# Side-chain swaps in a minibinder against a PD(D/E)XK endonuclease domain-containing protein

The target was a bacterial PD(D/E)XK endonuclease domain-containing protein.

Target sequence: MVNTKMKLNNRQIGAVGVARVAGALFRNGYSVLVPMEDFGHGYDIVAEKDGVFFRIQVKTTAKAEDRKLHYRFMTCGGRDKKSAYTKARIDYIICWAMDEDLFWLLKPSDCRGPTKKLYPKTGSSWRIVNDL

Starting binder sequence: SEKEKLEELIVDVVNELAKKAEKAKKNPEKHRLYAGAAKAALVFLAVFMFPEKPLSDKEIKEGRKLMKLLLKDAAKGIPKVQKFYLKIIKNQ

A model of the two together, with the target as the first chain:
Amino acid sequence: MVNTKMKLNNRQIGAVGVARVAGALFRNGYSVLVPMEDFGHGYDIVAEKDGVFFRIQVKTTAKAEDRKLHYRFMTCGGRDKKSAYTKARIDYIICWAMDEDLFWLLKPSDCRGPTKKLYPKTGSSWRIVNDL
Amino acid sequence: SEKEKLEELIVDVVNELAKKAEKAKKNPEKHRLYAGAAKAALVFLAVFMFPEKPLSDKEIKEGRKLMKLLLKDAAKGIPKVQKFYLKIIKNQ
């Protein structure tokens, strides 16, 4: 059960999300590299298994939008120069909804705009991060 | 619940360490220490929020002890929190 009284800012919530995804990848047998500092250049995690490397961006939201009908994530789907740069530097986007502990595994090509709506019914457990 | 109380303690420790890091921004060594401790607590929080197996009373008690140590003596606390995190994640 998520403690709804937690008072974390968005950067802290993002750090929890990176840690949650890293732990899930670790449990699924990946080696995990996480930058100590935010370099502002797309990916949050590099996962490795059997000599194959994956650059992963983590997007986190603490709760569903107002009536728990969907989650909205800021993705790399915009057409500006920064979005194009980010798309070229990542292999996967893993979205995590903190309140329900739900995961979505996306490719940059799945993101057609600056945000993506994701619905609880299509969310999965941490085990989905094995399917890189 | 005891789990929720631990989660609240972790968040309080994160925010207190973030304050210490901000107060120490003119001292790069102390700033890095407190910021690193706050991050260690956030990583630790991620493990306790969604355990695959219910956390034992011993695990919850140790988690509380380590959070208090992290706040009291960040340099000593960081490696102990990191070791305990790995132990928990491997057992889940």

Every structure and every effect on binding was computed rather than measured.

## Helix 1, helix 2 and the adjoining loop

The first mutant changed the binder's valine 11 to arginine. Val11, in helix 1, rested against the target's Met6 and Leu8. Predicted affinity was lower than for the starting design, which remained the baseline. Arg11 kept Met6 but lost Leu8, suggesting that a charged side chain suited this hydrophobic patch poorly.

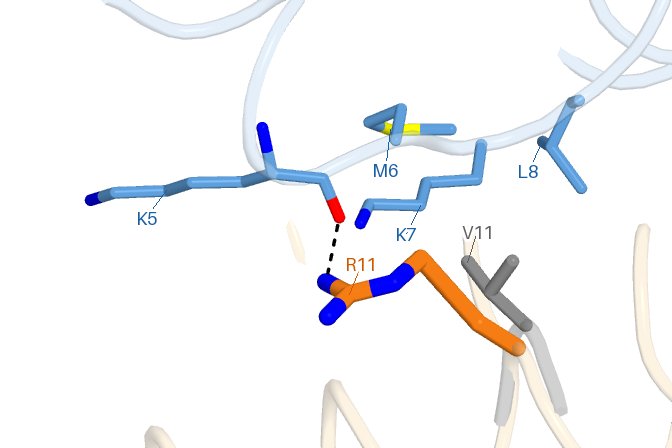
Valine 11 to arginine, with the old side chain in gray, the new one in orange and target residues, including Met6 and Leu8, in blue. These views use one predicted model apiece and draw its polar contacts as dashes; only those that persist from model to model count as bonds in the text.

The next mutant combined glutamate 8 to serine, valine 43 to histidine and alanine 46 to glutamine. Glu8 grazed target Asn3, while in helix 2 Val43 met target Ala19, and Ala46 met both Ala19 and Arg20. Computed binding went down sharply, and no reliable binding arrangement emerged. Larger polar groups may have crowded Ala19, although no single swap could be blamed.

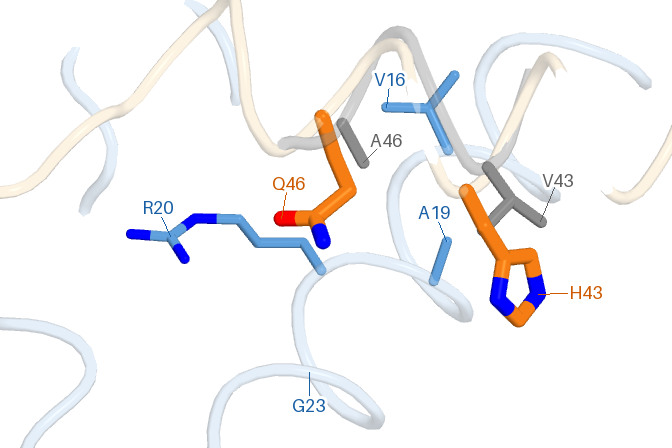
Alanine 46 to glutamine and valine 43 to histidine, near target Ala19 and Arg20.

Phenylalanine 50 to glutamine altered the loop after helix 2, where the ring lay among the target's Val2, Arg20, Trp96 and Asp101. This mutant came out far behind in the prediction. Gln50 still touched Asp101 and hydrogen-bonded to the backbone of target Met98, but that apparently could not replace the ring's broad packing.

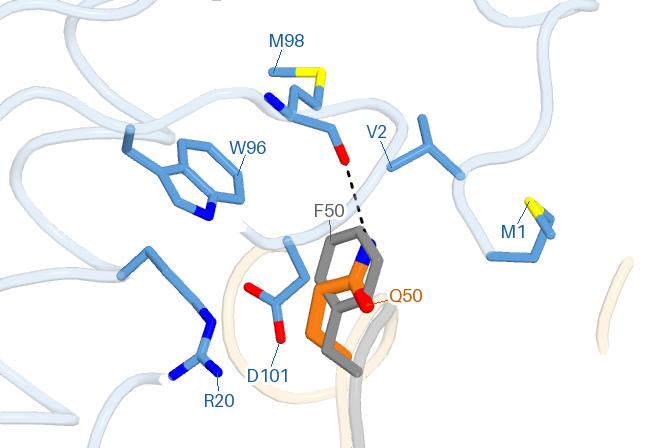
Phenylalanine 50 to glutamine, among target Arg20, Trp96, Met98 and Asp101.

Glutamate 4 to threonine, leucine 42 to tyrosine and tyrosine 85 to glutamine came together. Leu42 sat against target Gln12 and Val16, whereas Glu4 only brushed target Asn3, and Tyr85 target Ala19 and Gly23. The set was predicted to be strongly deleterious, and the binder could not be placed with confidence. Tyrosine may have been too bulky at position 42, but its effect was not isolated.

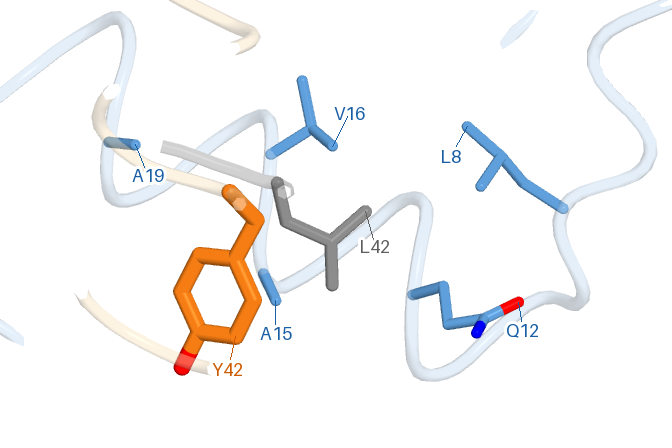
Leucine 42 to tyrosine, facing target Gln12, Ala15 and Val16.

Another mutant carried lysine 3 to leucine, lysine 39 to isoleucine and phenylalanine 50 to arginine. Lys3 had no lasting partner, Lys39 skimmed target Pro35 and Met36, and Phe50 occupied the pocket by target Trp96. Predicted affinity was much lower, with no dependable model of the complex. One possible cause was the positive charge introduced near target Arg20.

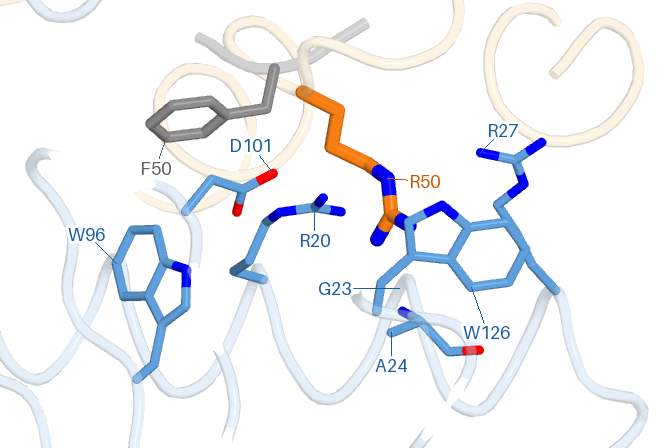
Phenylalanine 50 to arginine, overlaid on the baseline's pose near target Arg20, Arg27 and Trp96.

Phenylalanine 50 to asparagine was joined by two helix 4 swaps, isoleucine 89 to aspartate and lysine 90 to leucine. Phe50 filled its pocket, Ile89 leaned on target Phe26 and Arg27, and Lys90 also met Phe26. Computed binding fell steeply, leaving the binder's placement uncertain. Stripping hydrophobic packing from two patches at once was a plausible explanation.

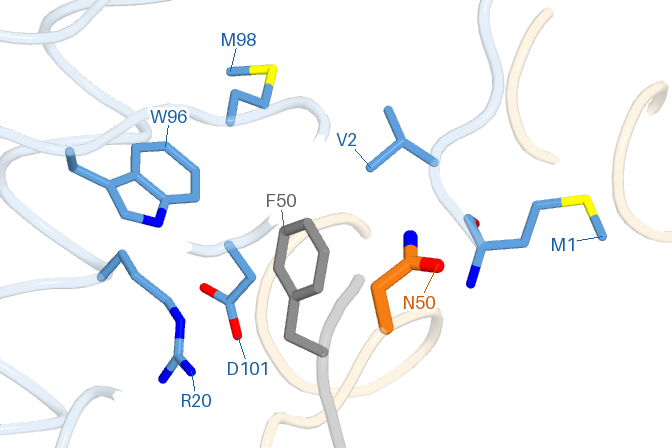
Phenylalanine 50 to asparagine, superimposed on the baseline's pose beside target Arg20, Trp96 and Asp101.

Phenylalanine 50 to valine, made alone, put a small hydrophobic group where the ring had met target Val2, Arg20, Trp96 and Asp101. The swap was predicted to be deleterious. Val50 retained Arg20 and Asp101 but reached neither Val2 nor Trp96. The penalty was milder than with glutamine, suggesting that both hydrophobicity and size mattered.

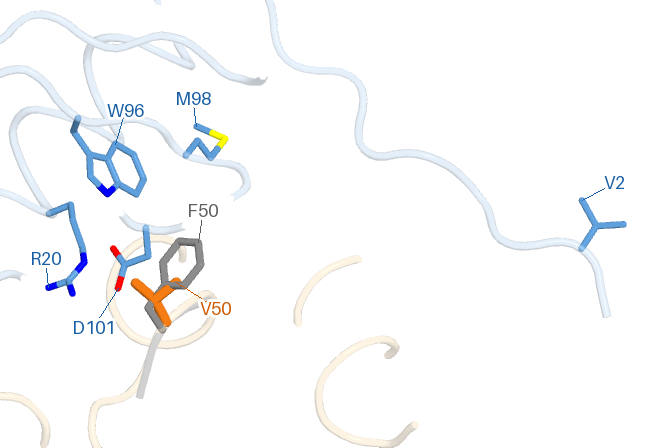
Phenylalanine 50 to valine, with target Val2, Arg20, Trp96 and Asp101.

Methionine 49 to tyrosine accompanied glutamate 52 to asparagine and isoleucine 89 to phenylalanine. Met49 touched target Met6 and Met98, and Ile89 target Phe26 and Arg27. Glu52 lay against target Arg27, hydrogen-bonded to Trp126 and formed a salt bridge with Arg127. In the prediction the mutant finished far behind, without a trustworthy pose. Crowding by the rings or loss of the charge could have contributed.

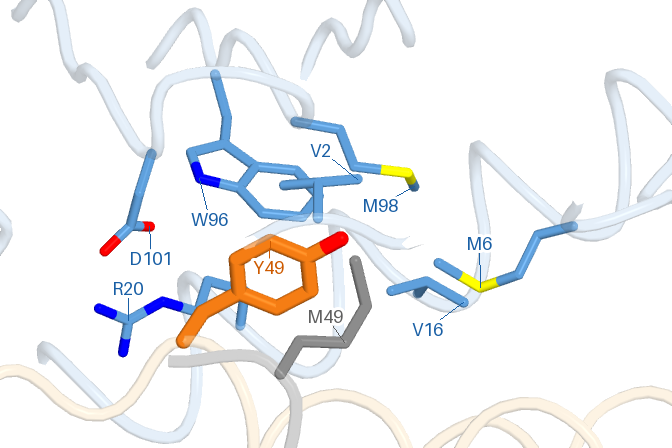
Methionine 49 to tyrosine, laid onto the baseline's pose near target Met6 and Met98.

## The rim and centre of the interface

Alanine 18 to glutamate changed a helix 1 residue that had no consistent contact with the target. Computed binding went up, and this mutant became the baseline. Glu18 formed a salt bridge with target Arg11 and a hydrogen bond to Gln12, while binder Glu4 engaged target Asn3 and binder Leu45 reached target Leu8. The longer, acidic side chain probably recruited polar partners that alanine could not use.

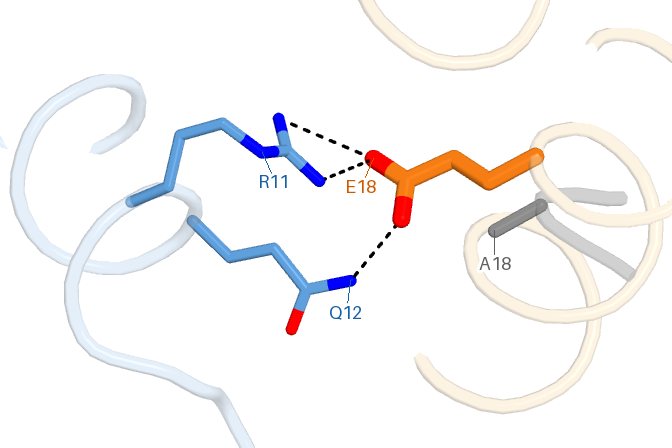
Alanine 18 to glutamate, beside target Arg11 and Gln12.

On that background came glutamate 8 to leucine, leucine 45 to valine and phenylalanine 50 to isoleucine. Glu8 hydrogen-bonded to target Asn3 and touched Lys5, Leu45 met target Met6 and Leu8, and Phe50's pocket now included target Met98. Predicted affinity was far lower. The binder shifted: Leu8 of the binder found no stable partner, and Val45 traded target Leu8 for Val16. Binder Glu4 and Met49 lost target Asn3 and Met98, respectively. Ile50 kept the ring's neighbours, a hint that touching the same residues need not mean fitting them equally well.

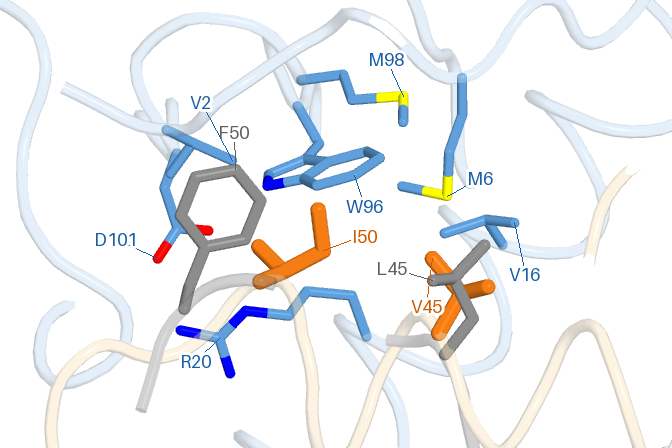
Phenylalanine 50 to isoleucine and leucine 45 to valine, with target Met6, Val16, Arg20 and Trp96.

Valine 43 to alanine trimmed a side chain that rested on target Ala19. It was predicted to be neutral and was not kept. Ala43 only grazed Ala19, but binder Ala46 gained contact with target Arg20, and binder Tyr85 hydrogen-bonded to the Ala19 backbone. These gains may have offset the loss.

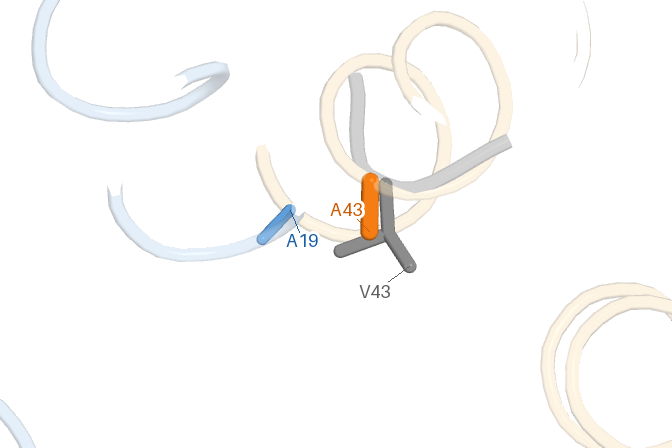
Valine 43 to alanine, opposite target Ala19.

Asparagine 15 to arginine, glutamate 52 to asparagine and leucine 86 to arginine followed. Asn15 hydrogen-bonded to target Gln12, Glu52 engaged target Trp126 and Arg127, and Leu86 lay on target Phe26. Together the swaps sent computed binding far down. Arg15 bonded to the backbone of target Lys7 instead, Asn52 kept Trp126 but lost the salt bridge, and Arg86 left Phe26. Any of these changes might have been costly.

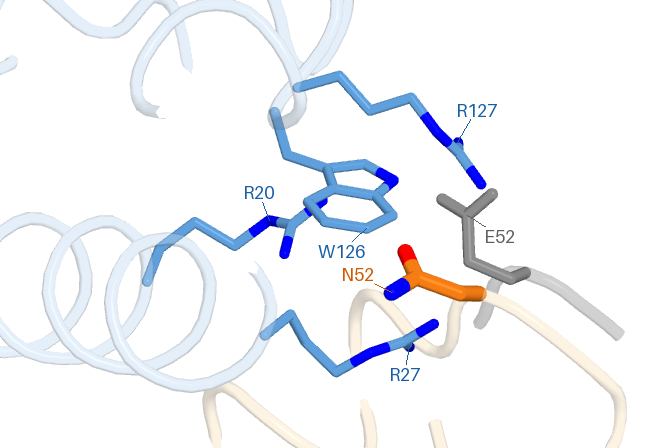
Glutamate 52 to asparagine, near target Arg27, Trp126 and Arg127.

Glutamine 92 to asparagine shortened the binder's terminal residue, whose backbone hydrogen-bonded to target Arg27. Predicted affinity was essentially unchanged, and the baseline stood. Asn92 also made a hydrogen bond to Arg27, so one polar link seemed to substitute for another.

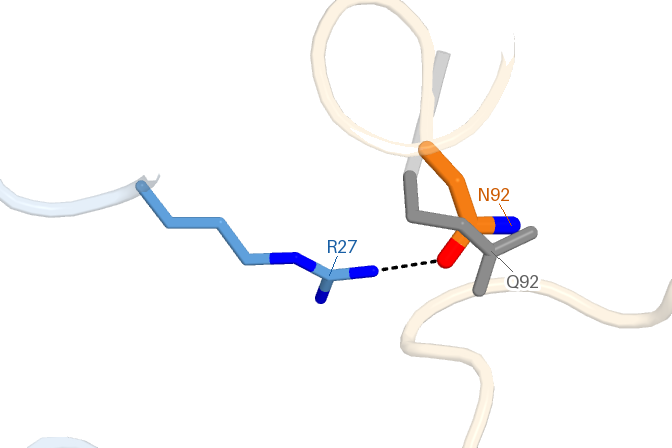
Glutamine 92 to asparagine, next to target Arg27.

## Helix 1 and the target's N-terminal stretch

One mutant grouped glutamate 8 to asparagine, valine 11 to tryptophan and valine 14 to histidine. Glu8 contacted target Asn3 and Lys5, Val11 covered target Met6 and Leu8, and Val14 brushed target Gln12. The combination was predicted to be highly deleterious. Trp11 additionally reached target Gln12 and Val16, Asn8 kept only Asn3, and His14 stayed marginal. Binder Glu4 and Glu7 lost their holds on target Asn3 and Met6, respectively, so the large indole may have pushed the start of the helix away, though the other swaps could share the blame.

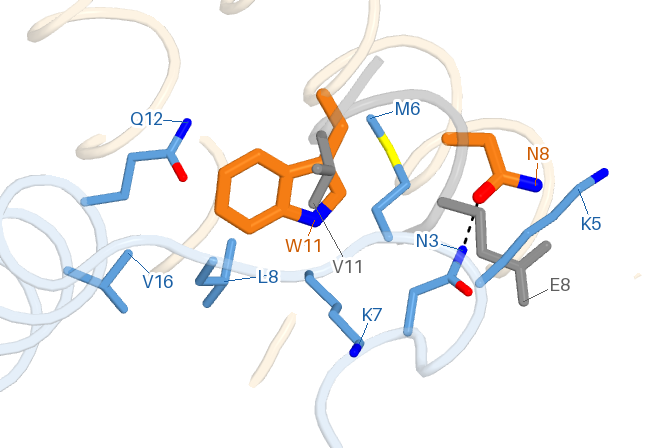
Valine 11 to tryptophan and glutamate 8 to asparagine, along target Asn3, Met6, Leu8 and Gln12.

Valine 11 to leucine revisited the same contact with target Met6 and Leu8. The mutant came out level in the prediction, and valine stayed. Leu11 added target Lys7, while binder Leu45 lost target Leu8. The site appeared to accept either modest aliphatic side chain.

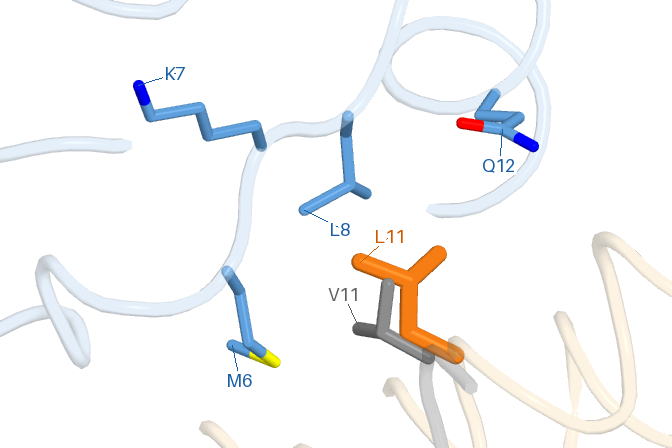
Valine 11 to leucine, against target Met6, Lys7 and Leu8.

## Helices 2 and 4 and the loop at position 50

Valine 43 to alanine and glutamine 92 to asparagine returned alongside lysine 90 to tyrosine. Val43 touched target Ala19 and Gln92 bonded to target Arg27, while Lys90 had no persistent contact in this baseline. Predicted affinity was higher, and all three swaps were carried forward. Tyr90 settled against target Phe26, while Ala43 and Asn92 only skimmed their partners. Because those two swaps had each been neutral alone, the aromatic contact was the likeliest contributor, although tyrosine was never tested by itself.

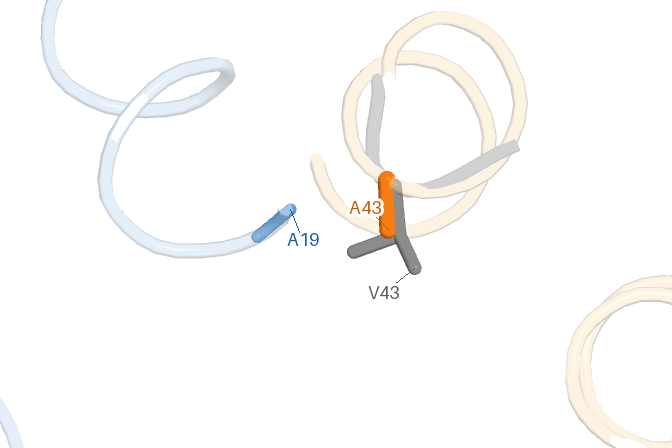
Valine 43 to alanine in the combined mutant, with target Ala19.

Phenylalanine 48 to valine altered a helix 2 residue with no regular partner on the target. This mutant came out ahead in the prediction and became the baseline. Val48 had no such partner either, so the contacts did not explain the gain.

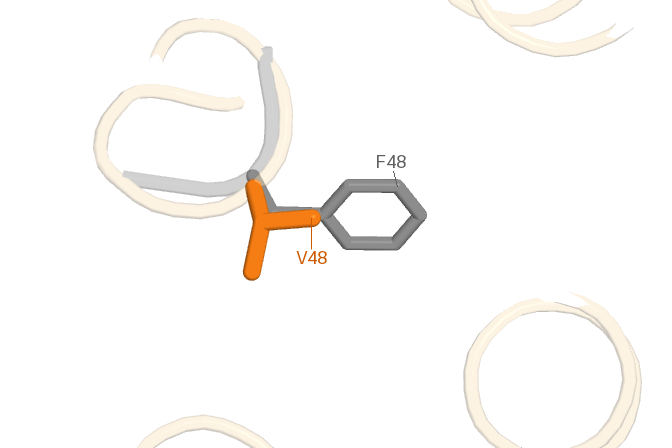
Phenylalanine 48 to valine, with no target residue near enough to be drawn.

Phenylalanine 50 to tyrosine was combined with isoleucine 89 to leucine and tyrosine 90 to lysine. Phe50 met target Arg20, Trp96, Met98 and Asp101, Ile89 contacted target Gly23 and Arg27, and Tyr90 lay on target Phe26. Computed binding held about steady, and the baseline was retained. Tyr50 lost Arg20 but hydrogen-bonded to the backbones of target Met98 and Asp99, and both Leu89 and Lys90 touched Phe26. Binder Tyr85 lost its hydrogen bonds to the target backbone. Keeping a ring at position 50 may have allowed gains and losses to balance.

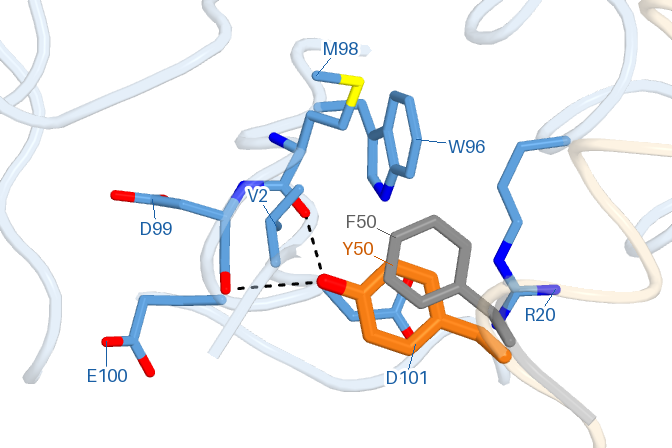
Phenylalanine 50 to tyrosine, among target Trp96, Met98, Asp99 and Asp101.

## The whole interface

The best design carried alanine 18 to glutamate, valine 43 to alanine, phenylalanine 48 to valine, lysine 90 to tyrosine and glutamine 92 to asparagine. Its predicted affinity was far higher than the starting design's, and its interface was modelled with confidence.

Final binder sequence: SEKEKLEELIVDVVNELEKKAEKAKKNPEKHRLYAGAAKAALAFLAVVMFPEKPLSDKEIKEGRKLMKLLLKDAAKGIPKVQKFYLKIIYNN

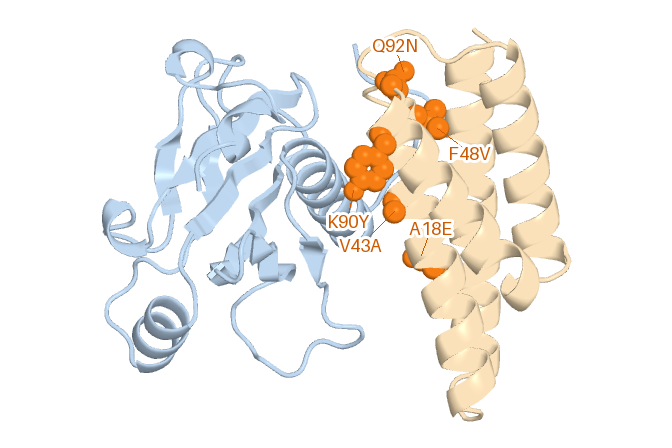
The final complex, with the target in pale blue, the binder in pale orange and side chains that differ from the start as orange spheres.

The predictions favored a hydrophobic centre with an aromatic ring at binder position 50, against target Trp96 and Met98. Phenylalanine served there, and tyrosine was tolerated in one combination. Position 11 suited valine or leucine over target Met6 and Leu8. Binder Leu42, Leu45, Ala46 and Met49 completed this surface, although they were varied only in groups.

At the edges, the predictions favored glutamate at binder position 18, facing target Arg11 and Gln12, and the best design kept the hydrogen bonds from binder Asn15 and Glu52 to target Gln12 and Trp126. Binder Tyr85, Leu86, Ile89 and Tyr90 covered the area around target Gly23 and Phe26 with aromatic and aliphatic groups. Small side chains sufficed at binder positions 43 and 48.

The clearest things to avoid, by these predictions, were a small or polar non-aromatic residue at binder position 50 and arginine at position 11. With less certainty, the combined mutants also argued against adding bulk at binder positions 11, 42, 46 and 49, or replacing the hydrophobic residues at 86 and 89 with charged ones.